The starting design is a 94-residue minibinder that sits with a face of its beta strands against a largely loop-built patch of the target, a DUF192 domain-containing protein from Alphaproteobacteria. All structures and binding effects here come from computer modelling, not from measurement.

Target: MQRVAVAFVVMLTASLSATAAEVQPLEIVTKSGVHVFSVEMAKTEQERATGLMYRKELAEGRGMLFDFSPEQQVSMWMKNTFIPLDMIFIRSDGRILRIAENTEPHSEKIISSGGLAKGVLEVIGGTARKYGIQAGDRVAHPLFGTR

Starting binder: RNEGEVAVIDEEGTEFRVQWERQRDDDGRPYLEVALIYDPNSPPLTRERIARVIADALEMDEAAVLANMEVNPPRPSRRYNVTLVRLDNIEINL

Folding the sequences together gives this model.
């Protein structure tokens, strides 16, 4: 028999229409060629804080580009993130500063850029190895003034 | 060994998760990367407070921490503040 345990507040459901912005093309120039991704943009504080949390899948060739303008030291983590990701930290001139490969799902370990980054590209874990993407490679996208 | 996390509560009553990881720069010189994770409603951290928290968490001399740390201001977030600290020329035995 159920007892009235707790009267729960019917929360006023203010639908927060927080959508990732438009999907945009992004290119990475590597020794093995040019690799094209379709990225969601994370521009607001809320969008960046959520990132790819709760996503059950992320298709190859898709990703999220975090806009951390202006260039700054950036910290990321895998809290509430179910899929492994490669985190690609990108300088203001579009050069890759650092890559954290195959980050551990659910981990609350802080992963820092290790320097000043203007953007972070998150893609499915294993992408950097598959395409030979490495530090110093160039990213072409309007955020970096390189397209 | 090469990384860890220690939780401390400082004199102000703020709980910190202090994450640390051994790193090397491009010249192969060792340094310590430290992340302080704490409540966004905490008063802003002074350099002295940061040094005390790290010194307590990692069992180090506070003056040595203060003299060798580079602090990156926290980025506002909805859930937690994160303060990144680089410590040069320091060994830890945790």
């Amino acid at each position: 028999m159920q007892r009235v345990a707790v009267a729960f507040v019917v929360m006023l459901t203010a639908s927060l229409s927080a959508t990732a912005a438009e999907v945009q093309p992004l290119e990475i120039v590597t020794k093995s060629g040019v690799h094209v991704f379709s990225v969601e943009m994370a521009k607001t504080e809320q969008e960046r804080a959520t990132g790819l949390m709760y996503r059950k899948e992320l298709a190859e060739g898709r990703g999220m580009l975090f806009d951390f303008s202006p260039e700054q030291q950036v910290s990321m983590w895998m809290k509430n993130t179910f899929i492994p990701l490669d985190m690609i930290f990108i300088r203001s001139d579009g050069r890759i500063l650092r890559i954290a490969e195959n980050t551990e799902p659910h981990s609350e370990k802080i992963i820092s850029s290790g320097g000043l980054a203007k953007g972070v590209l998150e893609v499915i874990g294993g992408t950097a190895r598959k395409y030979g993407i490495q530090a110093g490679d160039r990213v072409a996208h309007p955020l970096f003034g390189t397209r | 060994r090469n990384e860890g996390e220690v939780a401390v509560i400082d004199e102000e009553g703020t709980e910190f998760r202090v994450q640390w990881e051994r790193q090397r720069d491009d010249d192969g010189r060792p340094y310590l990367e430290v992340a302080l994770i704490y409540d966004p409603n905490s008063p802003p951290l002074t350099r002295e407070r940061i040094a005390r928290v790290i010194a307590d968490a990692l069992e180090m001399d506070e003056a040595a921490v203060l003299a060798n740390m580079e602090v990156n201001p926290p980025r506002p977030s909805r859930r937690y503040n994160v303060t990144l600290v680089r410590l040069d020329n320091i060994e830890i035995n945790l």

On one side of the interface, binder Glu3 and Glu21 form salt bridges with target Lys109, binder Arg17 pairs with target Glu108, and binder Gln19 hydrogen-bonds to the backbone of the same loop. Binder Ala35, Ile37 and Val82 gather around target Ile110. Further along, binder Tyr80 rests against target Trp77, and binder Arg75 reaches target Phe68 and Gln72.

## Trial 1: I37F and R75V

Making I37F in strand 3 together with R75V in strand 5 is predicted to be damaging. In the starting design, binder Ile37 lies against target Ile110, while binder Arg75 leans on target Phe68 and hydrogen-bonds to Gln72. The variant cannot be placed reliably on the target, so its contacts are unknown. Phenylalanine may crowd Ile110, and valine has no side-chain hydrogen bond to offer, but the effects cannot be separated. The start remains the working design.

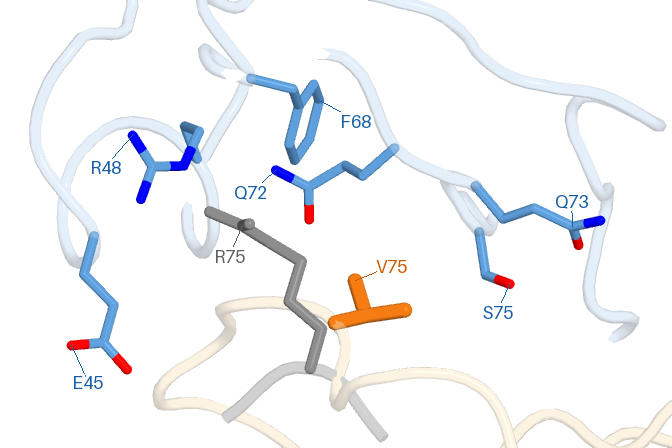
R75V with target Glu45, Arg48, Phe68 and Gln72; the old side chain is gray, the new one orange and target residues blue. Each close-up shows one of several predicted models, with close polar atoms joined by dashes; the text counts only contacts that most of the models share.

## Trial 2: S77L

S77L, in strand 5, is predicted to stabilize the complex. The binder's serine only grazes target Glu45, whereas leucine settles against target Trp77. An aliphatic side chain is a good partner for an indole ring, so covering nonpolar surface is the likely benefit. Elsewhere, binder Arg75 is no longer close to the like-charged target Arg48, which may also help, and binder Leu84 loses contact with target Ser112. S77L joins the working design.

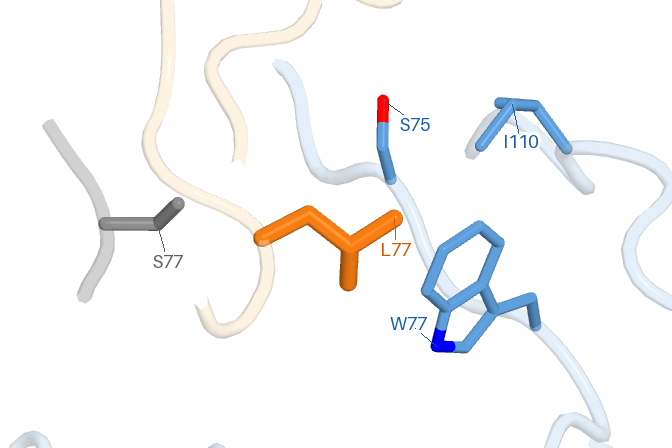
S77L with target Ser75, Trp77 and Ile110, the old binder laid onto the new pose.

## Trial 3: N72F

In strand 4, N72F is computed to be about neutral. Binder Asn72 hydrogen-bonds to target Gln73, and the phenylalanine finds no lasting partner on the target. Losing that bond seems to cost little, as often happens when water can satisfy a polar group equally well. The working design keeps Asn72.

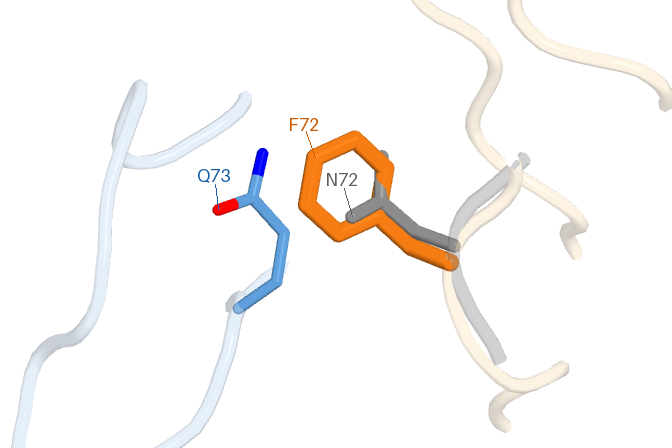
N72F beside target Gln73.

## Trial 4: Y38R and D56E

Y38R in strand 3 and D56E in helix 1 are jointly computed to be unfavorable. Neither binder position has a persistent target contact before or after, and although binder Leu84 regains its contact with target Ser112, that does not explain the result. An effect on the binder's own fold is possible. Both edits are dropped.

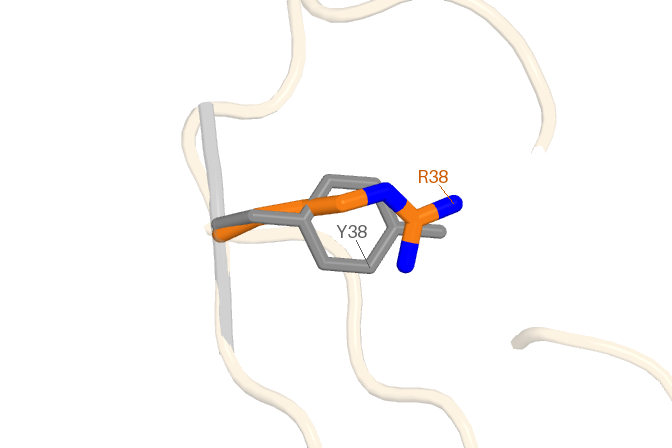
Y38R, with no target residue near enough to be drawn.

## Trial 5: Y80T

Y80T, in strand 6, is predicted to destabilize the complex. Binder Tyr80 lies against target Trp77, which the short threonine scarcely reaches. A broad aromatic side chain can cover much more of a tryptophan, so the lost packing is the probable cost. Tyr80 stays in the working design.

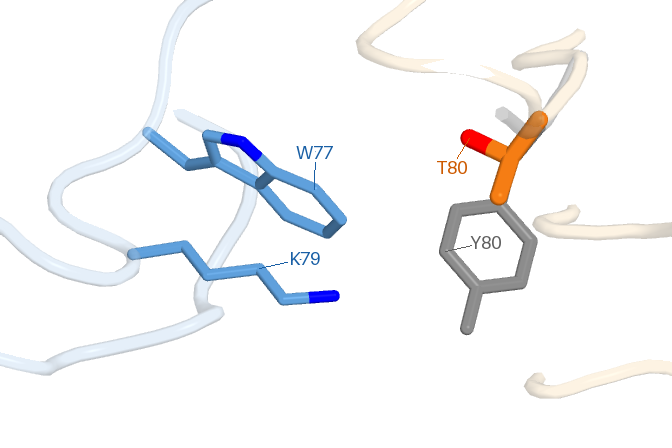
Y80T near target Trp77 and Lys79.

## Trial 6: L77Y

Back in strand 5, L77Y is computed to be unfavorable. Binder Leu77 simply rests on target Trp77. Tyrosine spreads across target Ser75, Met76, Trp77 and Ile110, and hydrogen-bonds to both the backbone and side chain of Trp77. Binder Glu3 also gains packing against target Lys109, as does binder Arg78 against target Ala49.

These richer contacts do not account for the outcome. Perhaps fitting the larger ring and stripping water from its hydroxyl cost more than they return. The working design retains leucine.

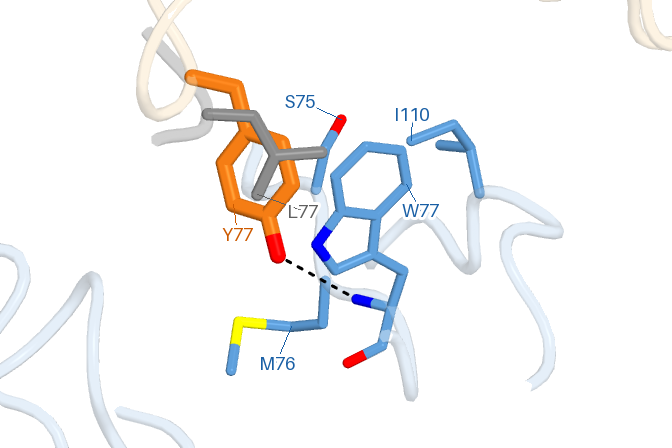
L77Y among target Ser75, Met76, Trp77 and Ile110.

## Trial 7: D26E and R75Q

Combining the loop edit D26E with R75Q in strand 5 is predicted to be advantageous. Binder position 26 has no consistent target contact with either side chain. At binder position 75, arginine's packing and hydrogen bond with target Gln72 give way to glutamine's hydrogen bonds with the backbone and side chain of target Ser75.

A neutral amide can both donate and accept, which suits a serine and its backbone. That makes R75Q the more visible change, but neither edit is tested alone, so the gain belongs to the pair. Both are carried forward.

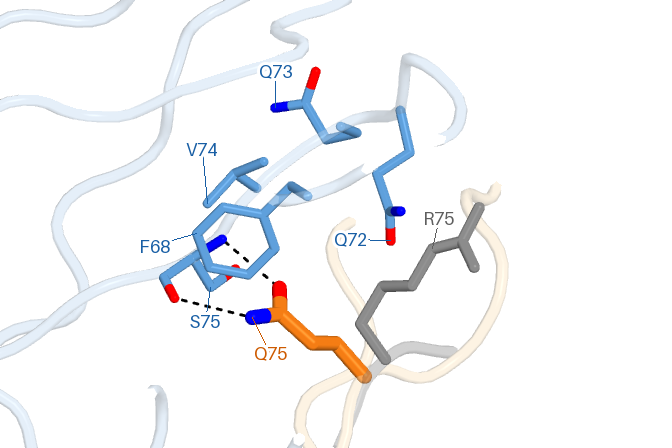
R75Q with target Phe68, Gln72, Gln73, Val74 and Ser75.

## Trial 8: V82Y

The strand 6 edit V82Y is predicted to be severely damaging. Binder Val82 is part of the compact hydrophobic cluster around target Ile110, and with tyrosine there is no trustworthy bound arrangement to inspect. The likeliest reading is that a long, rigid ring cannot fit a space suited to valine and holds the surfaces apart. The working design keeps Val82.

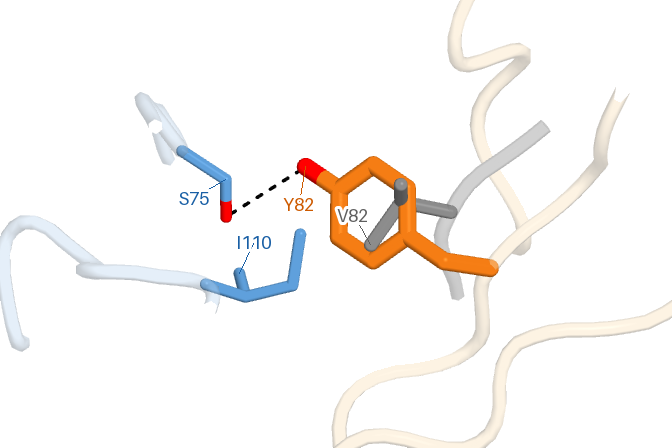
V82Y next to target Ser75 and Ile110.

## Trial 9: E3D

E3D, in strand 1, is predicted to be tolerated, with essentially no change. Binder Glu3 forms a salt bridge with target Lys109, and aspartate preserves it. Lysine's long, flexible side chain can presumably make up for the shorter acid. With nothing gained, Glu3 stays.

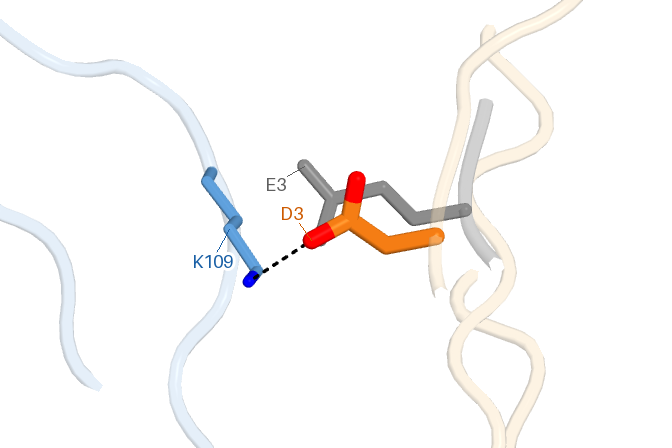
E3D beside target Lys109.

## Trial 10: Q19N

Q19N, in strand 2, is computed to be strongly unfavorable. Binder Gln19 hydrogen-bonds to the backbone of target Glu108 and Ile110 while lying along Lys109; how the asparagine variant sits is uncertain. Asparagine keeps the amide but is a methylene shorter. Unlike a lysine side chain, backbone atoms have little freedom to move toward a partner, so reach probably matters much more here. The edit is not kept.

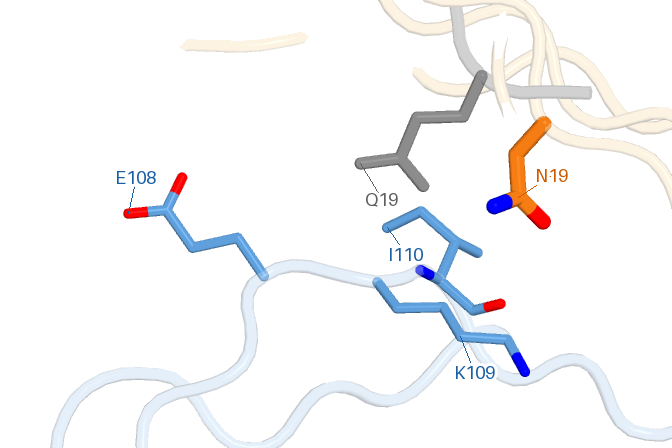
Q19N with target Glu108, Lys109 and Ile110.

## Trial 11: E33H and L77A

Together, E33H in strand 3 and L77A in strand 5 are predicted to destabilize the complex greatly. In the working design, binder Glu33 only brushes target Ser112, and binder Leu77 sits against target Trp77. The variant has no dependable placement. Alanine would be expected to give up most of the tryptophan contact, but histidine changes both shape and charge and could share the blame. Neither edit goes forward.

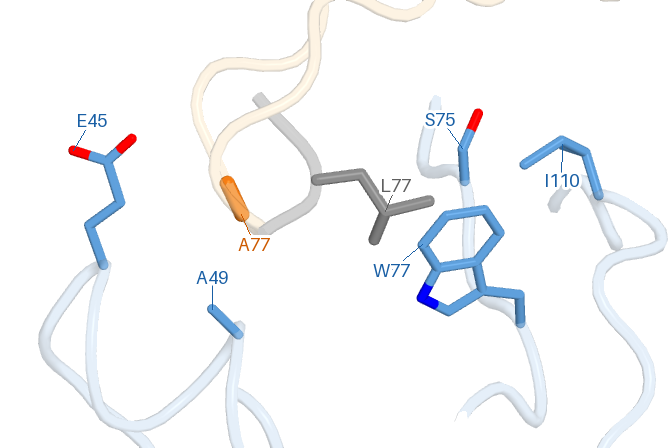
L77A with target Glu45, Ala49, Ser75, Trp77 and Ile110, the variant laid onto the earlier design's pose.

## Trial 12: R78G

In a binder loop, R78G is computed to be strongly favorable. Binder Arg78 presses against target Met53 and Trp77, while glycine makes just a glancing contact with target Ala49. The contacts alone do not explain the gain. Glycine may let the loop turn more comfortably, or removing a bulky charged group may help binder Leu77 and Tyr80 settle around the tryptophan. R78G becomes part of the working design.

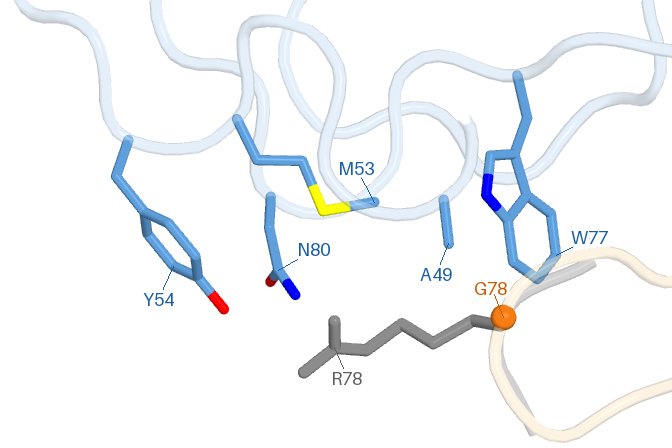
R78G with target Ala49, Met53, Tyr54, Trp77 and Asn80.

## Trial 13: I37V

I37V, in strand 3, is predicted to be damaging. Both binder side chains touch target Ile110, but valine is a carbon smaller and probably fills the space less snugly. Other contacts shift too: binder Glu26 picks up target Leu97, and binder Pro76 loses target Glu45, so the cost need not be purely local. The working design holds on to Ile37.

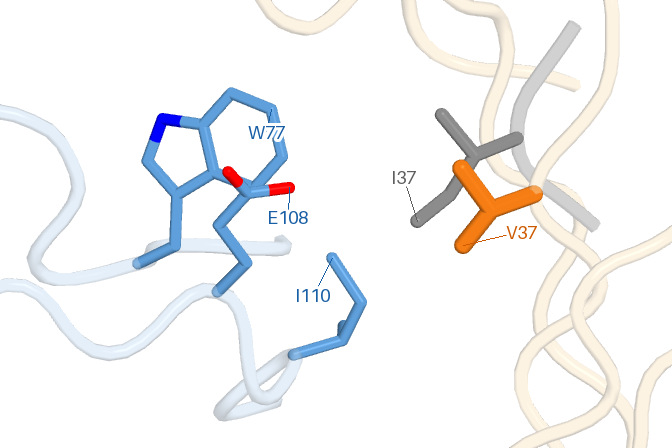
I37V near target Trp77, Glu108 and Ile110.

## Trial 14: Q19M and L77A

Pairing Q19M in strand 2 with L77A in strand 5 is computed to be highly unfavorable. No convincing complex emerges, so only the old contacts can guide an explanation. Methionine has roughly the reach of binder Gln19 but lacks the amide that bonds to the backbone of target Glu108 and Ile110. Alanine removes most of the binder side chain that meets target Trp77. Either loss or both could be responsible, and the working design is unchanged.

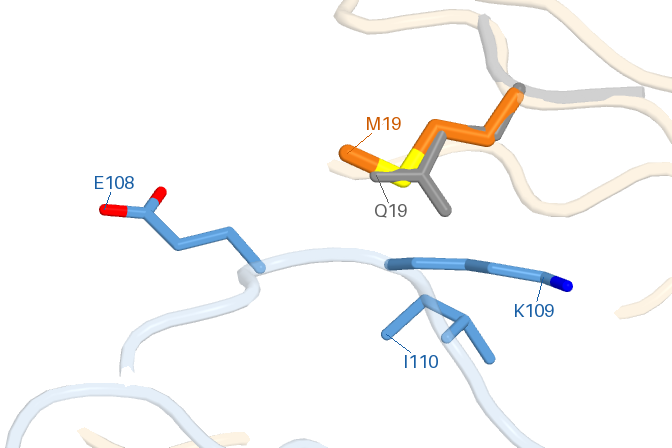
Q19M with target Glu108, Lys109 and Ile110, the variant laid onto the earlier design's pose.

## Trial 15: E3D

Repeated with binder Gly78 now in place, E3D is again predicted to make little difference. Aspartate keeps the salt bridge to target Lys109, though not glutamate's packing against it, and binder Leu84 loses contact with target Gln73. This suggests that the length of the acid is unimportant at this position. The working design keeps Glu3.

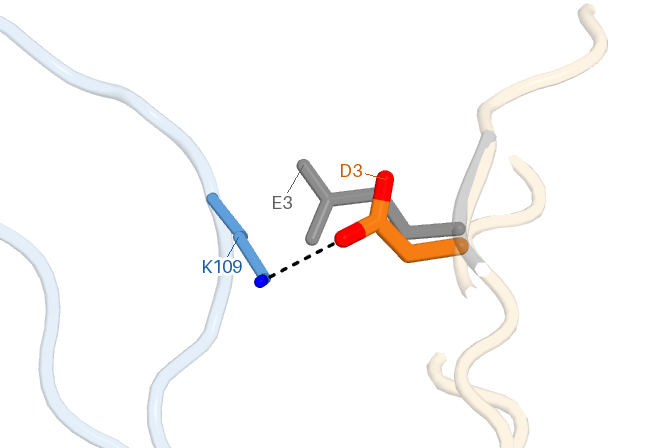
E3D shown with target Lys109.

## The final design and what the target wants

The best design of the series carries D26E, R75Q, S77L and R78G. Its binding is computed to be far more favorable than that of the start, and its interface is predicted with confidence.

Final binder: RNEGEVAVIDEEGTEFRVQWERQRDEDGRPYLEVALIYDPNSPPLTRERIARVIADALEMDEAAVLANMEVNPPQPLGRYNVTLVRLDNIEINL

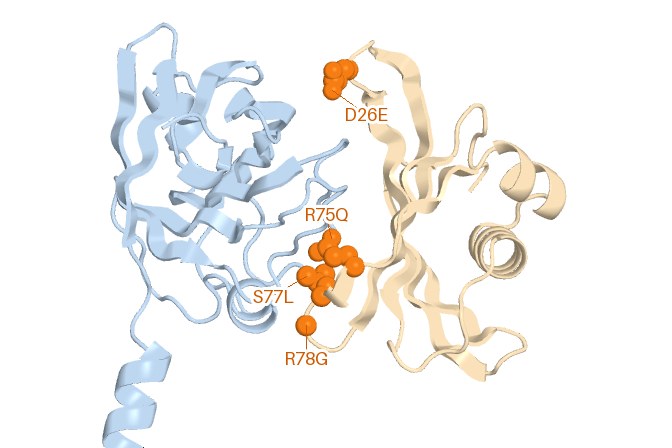
The whole final complex, with the target pale blue, the binder pale orange and side chains that differ from the start as orange spheres.

The predictions favor a binder that fits closely around target Ile110 and Trp77. At Ile110, that means compact aliphatic side chains, here binder Ala35, Ile37 and Val82, with glutamine at position 19 to reach the neighboring target backbone. Binder Glu3, Glu21 and Arg17 complement the charges of target Lys109 and Glu108, though only position 3 is varied, and either acid serves there.

At target Trp77, the predictions favor leucine at binder position 77, the aromatic Tyr80, and glycine rather than arginine at 78. Binder Gln75, favored alongside Glu26, offers a neutral hydrogen-bonding partner to target Ser75. What they argue against is shortening binder Gln19, Ile37 or Tyr80, or placing a bulky tyrosine at 77 or 82, even when, as at 77, it touches more of the target.